# Design review: a minibinder for a Rathayibacter iranicus nucleotidyltransferase

This site on the Rathayibacter iranicus nucleotidyltransferase mixed hydrophobic side chains with acidic and basic ones. A helical binder had to cover the oily patches without stranding charged groups away from water or a partner. All structures and binding effects here were model predictions, and experiments might disagree.

Target: MLDRLLRAARLRPSIALEYLADDIRRLAHDHGLTDVRVFGSSARGTDDERSDVDLLVVAEPAVDFLRLAAFRARAEEILGFPVDVVVDVDGNDTVSGIRREAIPL

Starting binder, 73 residues: SLAEFIEAMRAFARDPDPENVREEARYYQEEKYRILYEEGDRLSEAQRRELKAAYREVRRAYDRYADELLRAQ

Computed backbone of the complex, before any changes:
């Protein structure tokens, strides 16, 4: 059973996220990030093996760009897919659109 | 234009300006999502793929920059 789950997790990002969500949330917390949400193809269910994982996060108390880059790189290693991370900030129209699509991890 | 934006991203990825790398990488990320959300249905699949691929090059360049800063500390 575990081996089947690991193979399924490599089919597309949304499956990997289903099994590794707690690990990603813990990783985020360790890097000063909270409120991890998924957007893009993984959130819509249209992802495939070539898709990125798109994550929206809150940075506390402020954005630390080095910690953010470290989180992204480590999340890629854990999930096995390219990861892009957007910080949830007020007053940005693009982020507002992302926020509306995003769902809890 | 989309072609000019993609080339700008690739030029940045080849030779990032260390004084501006953070701000430029953030701009490219935000503009990529704006294009995909506001203009995406006017783009071909090939255009969307190339846009995303060019941004991945930007992200890799940013990762190298971040690694260099961490090692300098």
């Amino acid at each position: 059973m575990l081996d089947r789950l690991l193979r399924a997790a490599r089919l597309r990002p949304s499956i990997a996220l289903e099994y590794l969500a707690d690990d990603i949330r813990r990783l985020a917390h360790d890097h000063g990030l909270t409120d991890v949400r998924v957007f893009g193809s993984s959130a819509r269910g249209t992802d495939d093996e070539r898709s990125d994982v798109d994550l929206l996060v809150v940075a506390e108390p402020a954005v630390d760009f080095l910690r953010l880059a470290a989180f992204r790189a480590r999340a890629e290693e854990i999930l096995g897919f390219p990861v892009d991370v957007v910080v949830d900030v007020d007053g940005n129209d693009t982020v507002s659109g992302i926020r509306r699509e995003a769902i809890p991890l | 234009s989309l072609a000019e934006f993609i080339e700008a991203m690739r030029a940045f990825a080849r030779d990032p300006d260390p004084e501006n790398v953070r701000e430029e990488a953030r701009y490219y990320q935000e503009e990529k999502y704006r294009i995909l959300y506001e203009e995406g249905d006017r783009l071909s699949e090939a255009q969307r793929r190339e846009l995303k691929a060019a941004y991945r090059e930007v992200r890799r360049a940013y990762d190298r920059y971040a690694d260099e800063l961490l090692r300098a500390q």

Each round altered the best design so far, called the parent. Residues belong to the binder unless marked as the target's.

## 1. R22E + E30L

In helix 2, R22 rested on target F65 and E30 hydrogen-bonded to target N92. The variant ranked higher and became the parent. E22 still met target F65, while L30 lay against target V95. Hydrophobic contact may have suited that spot better, though neither change was tested alone.

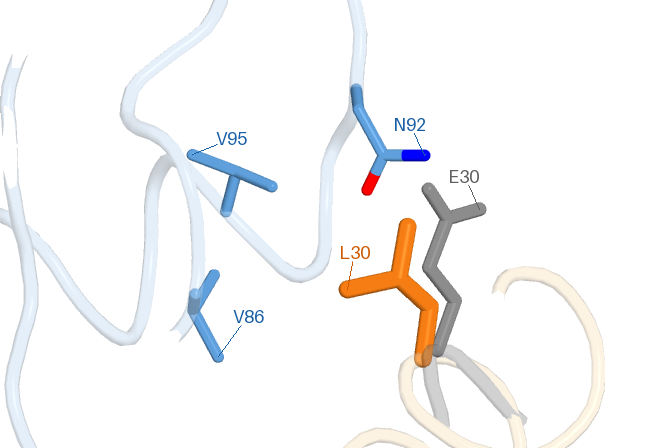
E30L near target V86, N92 and V95, with the old side chain gray, the new one orange and target residues blue. Each close-up shows one of several predicted models, with close polar atoms joined by dashes; the text counts only contacts that most of the models share.

## 2. D63S

D63, in helix 3, formed a salt bridge with target R72. Serine was expected to help and was carried forward. It hydrogen-bonded to the same arginine, suggesting that a small neutral partner sufficed, perhaps because it cost less to strip of water.

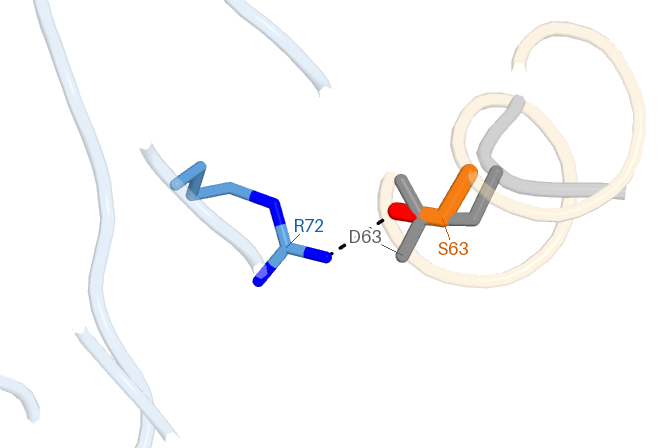
D63S beside target R72.

## 3. Q47E + Y55I

Both lay in helix 3, where Q47 had no stable target contact and Y55 leaned on and hydrogen-bonded to target D84. The pair ranked far lower. No reliable binding arrangement emerged; losing the tyrosine's ring and hydroxyl was a plausible cause.

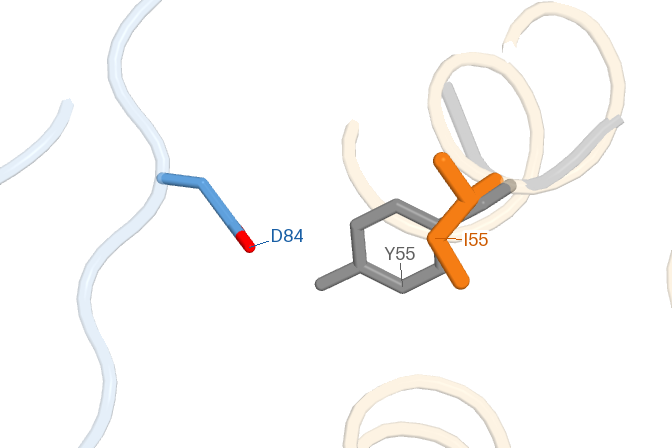
Y55I near target D84, with the variant overlaid on the parent's pose.

## 4. L30Y + Y55F + R56K + Y62H

L30 touched target V95, Y55 bonded to target D84, and Y62 touched target F65. R56 engaged target D52 and the target backbone at R50. This set was expected to hurt greatly. Y30 kept its contact and K56 the salt bridge alone, but F55 only grazed target D84 and H62 lost hold. The missing hydroxyl at 55 was one suspect among several.

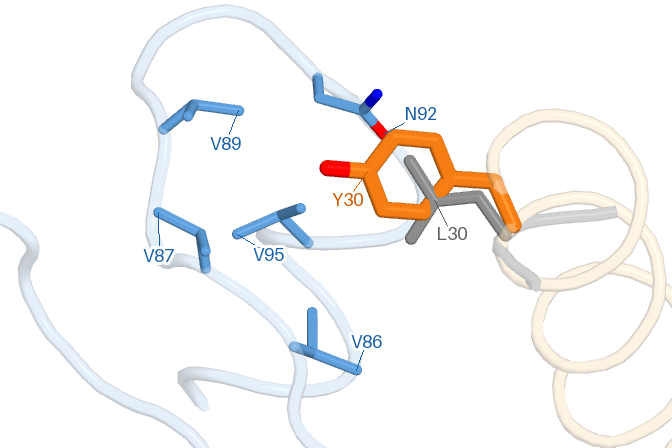
L30Y among target V86, V87, V89, N92 and V95.

## 5. E22Q + Y37F + R56L + R59A

E22 touched target F65, Y37 met target I98 and E101, and R56 paired with target D52. R59 bridged target D52 and D84 and bonded to the target backbone at V83. The result ranked lower. Q22 stayed in place, while F37 met target T94 and I98, L56 target P82, and A59 target R72. These nonpolar contacts apparently could not replace the lost salt bridges and hydrogen bonds.

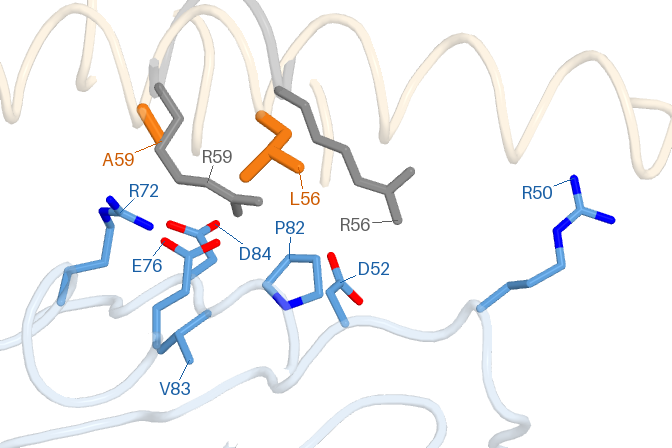
R59A + R56L near target D52, R72, P82, V83 and D84.

## 6. Y37R

Y37, in helix 2, covered target I98 and hydrogen-bonded to target E101. Arginine ranked far lower, and the binder could not be placed with confidence. In this parent, a flexible charged chain seemed a poor substitute for the ring.

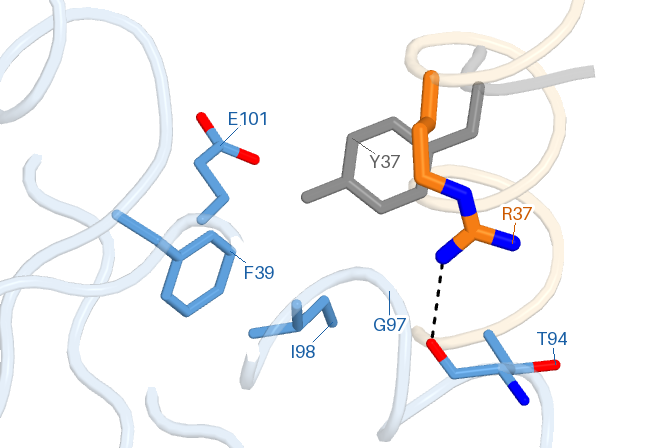
Y37R near target G97, I98 and E101.

## 7. E22K + K32R + R59L + A66P

E22 touched target F65, K32 and R59 formed salt bridges with target D84, and A66 brushed target L66 and A69. Together the changes were expected to hurt badly. The complex became uncertain. Leucine could not supply R59's polar bonds, and proline may have distorted helix 3.

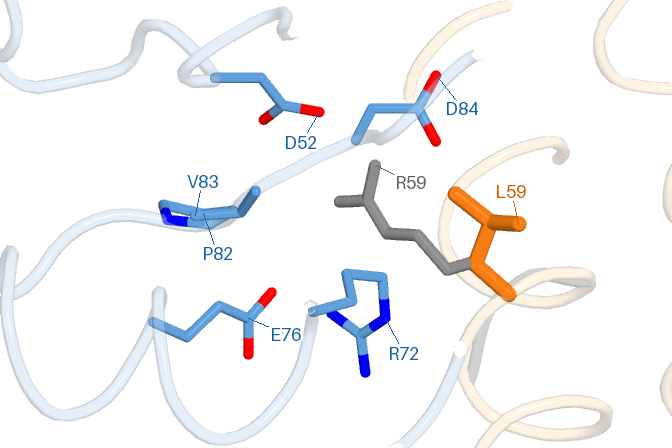
R59L near target D52, V83 and D84, with the variant overlaid on the parent's pose.

## 8. R26G + Y37R

R26 skimmed target V89, and Y37 spanned target I98 and E101. This combination fell far down the ranking. G26 made no lasting contact, and R37 lay against target G97 without the tyrosine's partners. Glycine may also have loosened helix 2.

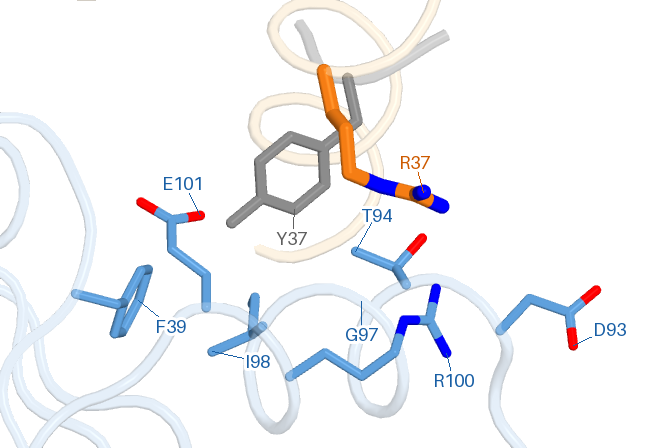
Y37R near target G97, I98, R100 and E101.

## 9. Y37R + A46E

Y37 engaged target I98 and E101, whereas A46, in helix 3, had no regular partner. The variant ranked far below the parent. Its placement was unreliable, as with Y37R alone, so a glutamate off the interface apparently offered no rescue.

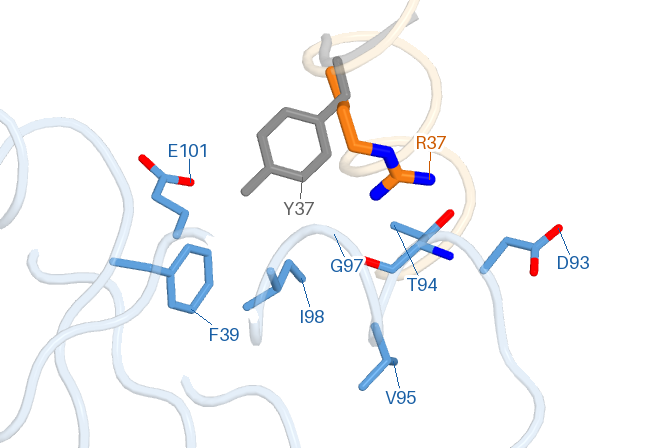
Y37R near target G97, I98 and E101, with the variant overlaid on the parent's pose.

## 10. Y62F

Y62, in helix 3, lay against target F65. Phenylalanine ranked about level, and the parent was retained. The ring contact survived, suggesting that the hydroxyl added little.

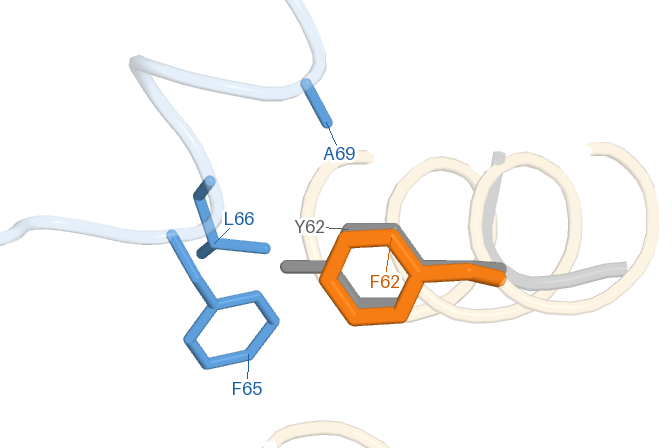
Y62F beside target F65, L66 and A69.

## 11. R26I + Q29E + Y62F + L70E

Q29 hydrogen-bonded to target D84 and the target backbone at V85. R26 skimmed target V89, Y62 touched target F65, and L70 touched target L66. A large drop in rank followed. The binder docked differently, with E29 paired to target R72 and the other changed residues out of steady contact. Repulsion between E29 and target D84 could have driven the move.

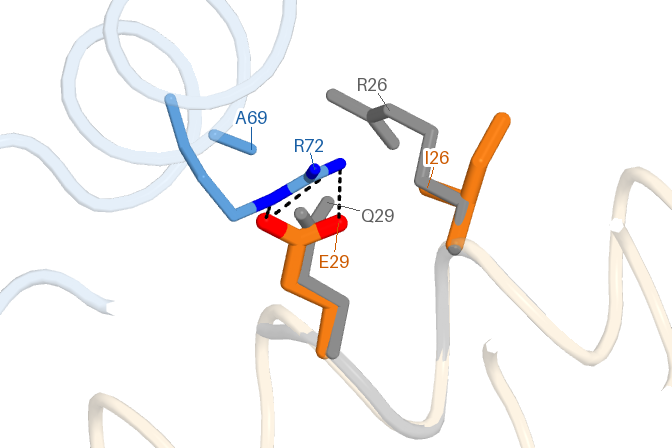
Q29E + R26I near target A69 and R72, with the old binder overlaid on the new pose.

## 12. R26Q + Y33K + Y62F + L69V

Y33, in helix 2, nestled among target F39, V86 and I98 and hydrogen-bonded to target D54 and D84. R26 skimmed target V89, Y62 met target F65, and L69 met target L66. The changes were expected to hurt. Q26 reached target F65, and F62 and V69 kept their partners. K33 bridged both aspartates but lost target I98, while K32 lost target D84. The new ion pairs perhaps could not repay those losses.

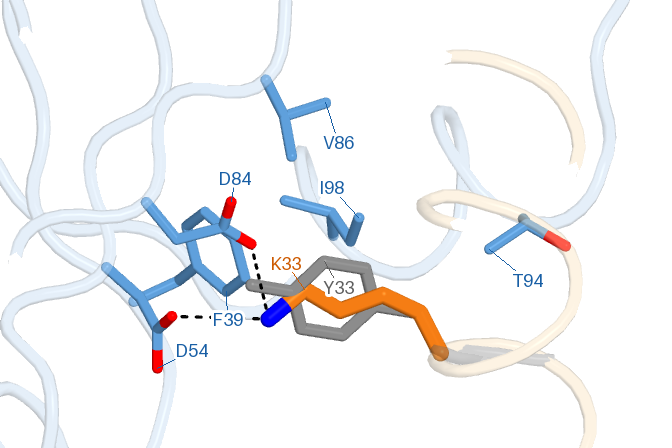
Y33K among target F39, D54, D84, V86 and I98.

## 13. Y33D

Y33 joined the target's hydrophobic F39, V86 and I98 to its acidic D54 and D84. With aspartate, the design ranked far lower. No dependable complex was predicted, probably because a short acid left the oily surface uncovered and repelled the target's carboxylates.

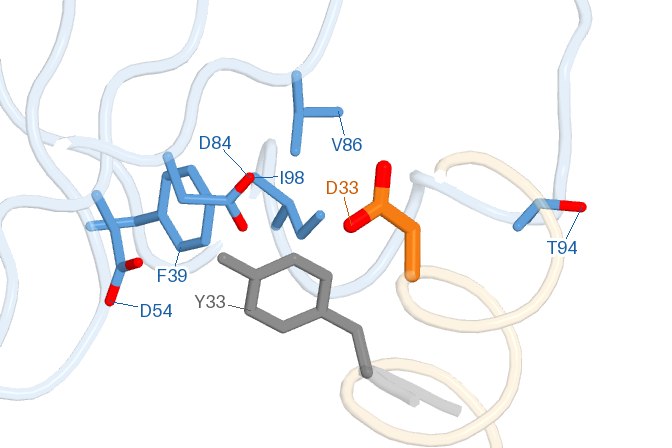
Y33D among target F39, D54, D84, V86 and I98.

## 14. K32E + Y55L

K32 and Y55 both engaged target D84, by salt bridge and hydrogen bond respectively. Replacing them was expected to hurt severely. The binder found no settled position, plausibly because the aspartate lost those partners and gained a like-charged neighbor.

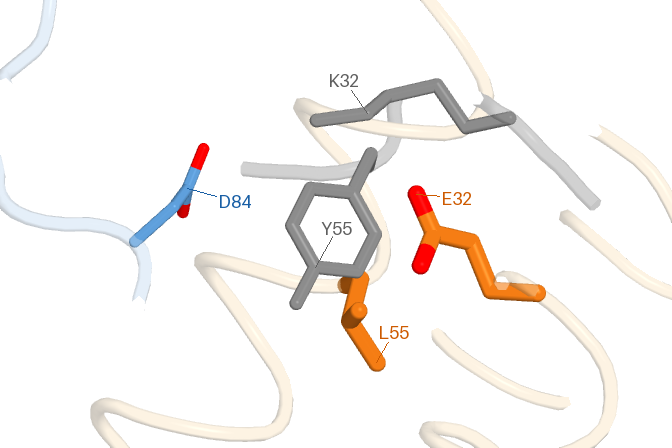
Y55L + K32E around target D84.

## 15. A25F + Y37R + A53S + A66Q

A25 and A53 lacked stable target contacts, Y37 met target I98 and E101, and A66 brushed target L66 and A69. This variant ranked higher and became the parent.

F25 grazed target D84, S53 stayed clear, and R37 lay on target G97, near the like charge of target R100. Q66 rested against target A69 and R72 and hydrogen-bonded to the arginine, which also gained a salt bridge from D67. K32 lost its bridge to target D84. Since Y37R had ranked far lower alone, its companions presumably compensated, perhaps through the added bonds to target R72, but none was isolated.

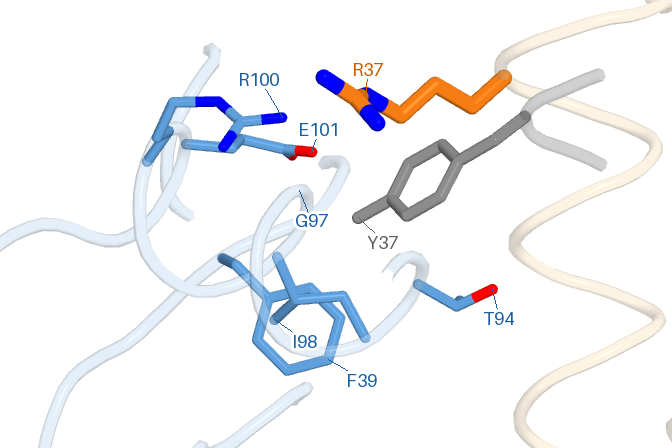
Y37R near target G97, I98, R100 and E101.

## 16. E22R + Y33H + L69F + Q73A

In this parent, Y33 touched target F39, T94 and I98 and hydrogen-bonded to target E101. E22 met target F65, while L69 and Q73 met target L66. The set ranked much lower. R22 and F69 kept their contacts, but A73 lost its own. H33 lost target T94 and bonded to target D84 instead of E101, and R59 released the target backbone. The smaller ring may have fitted less well, though the cause was not isolated.

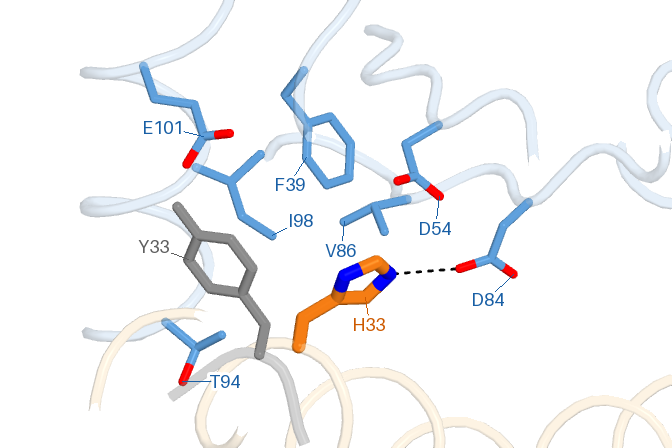
Y33H among target F39, D84, T94, I98 and E101.

## What this target wants from a binder

The best design came from round 15 and carried R22E + A25F + E30L + Y37R + A53S + D63S + A66Q. It ranked far above the start, with a confidently predicted interface.

Final binder: SLAEFIEAMRAFARDPDPENVEEEFRYYQLEKYRILREEGDRLSEAQRRELKSAYREVRRAYSRYQDELLRAQ

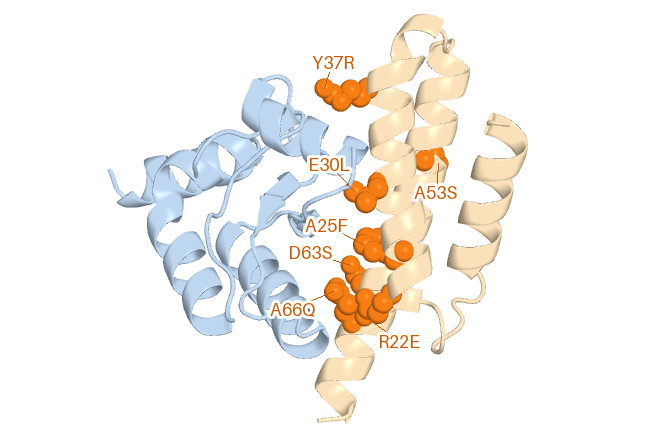
The final complex, with the target pale blue, the binder pale orange and side chains that differ from the start as orange spheres.

The predictions favored hydrogen-bond donors around target D84: glutamine at 29, tyrosine at 55 and arginine at 59, with Q29 and R59 also binding the target's strand backbone. They favored tyrosine at 33 against target F39 and I98, and leucine at 30 against target T94 and V95. Target R72 was best served by polar or acidic partners, S63, Q66 and D67, while L69 and L70 supplied hydrophobic contact along the same target helix. Tyrosine and phenylalanine were about equivalent at 62.

Designs with acids facing target D84, nonpolar replacements at 55 or 59, or glycine or proline introduced into the contacting helices ranked lower, though most of that evidence came from combined changes. Arginine at 37 was tolerated only alongside the other round 15 changes, so the predictions gave no support for using it alone.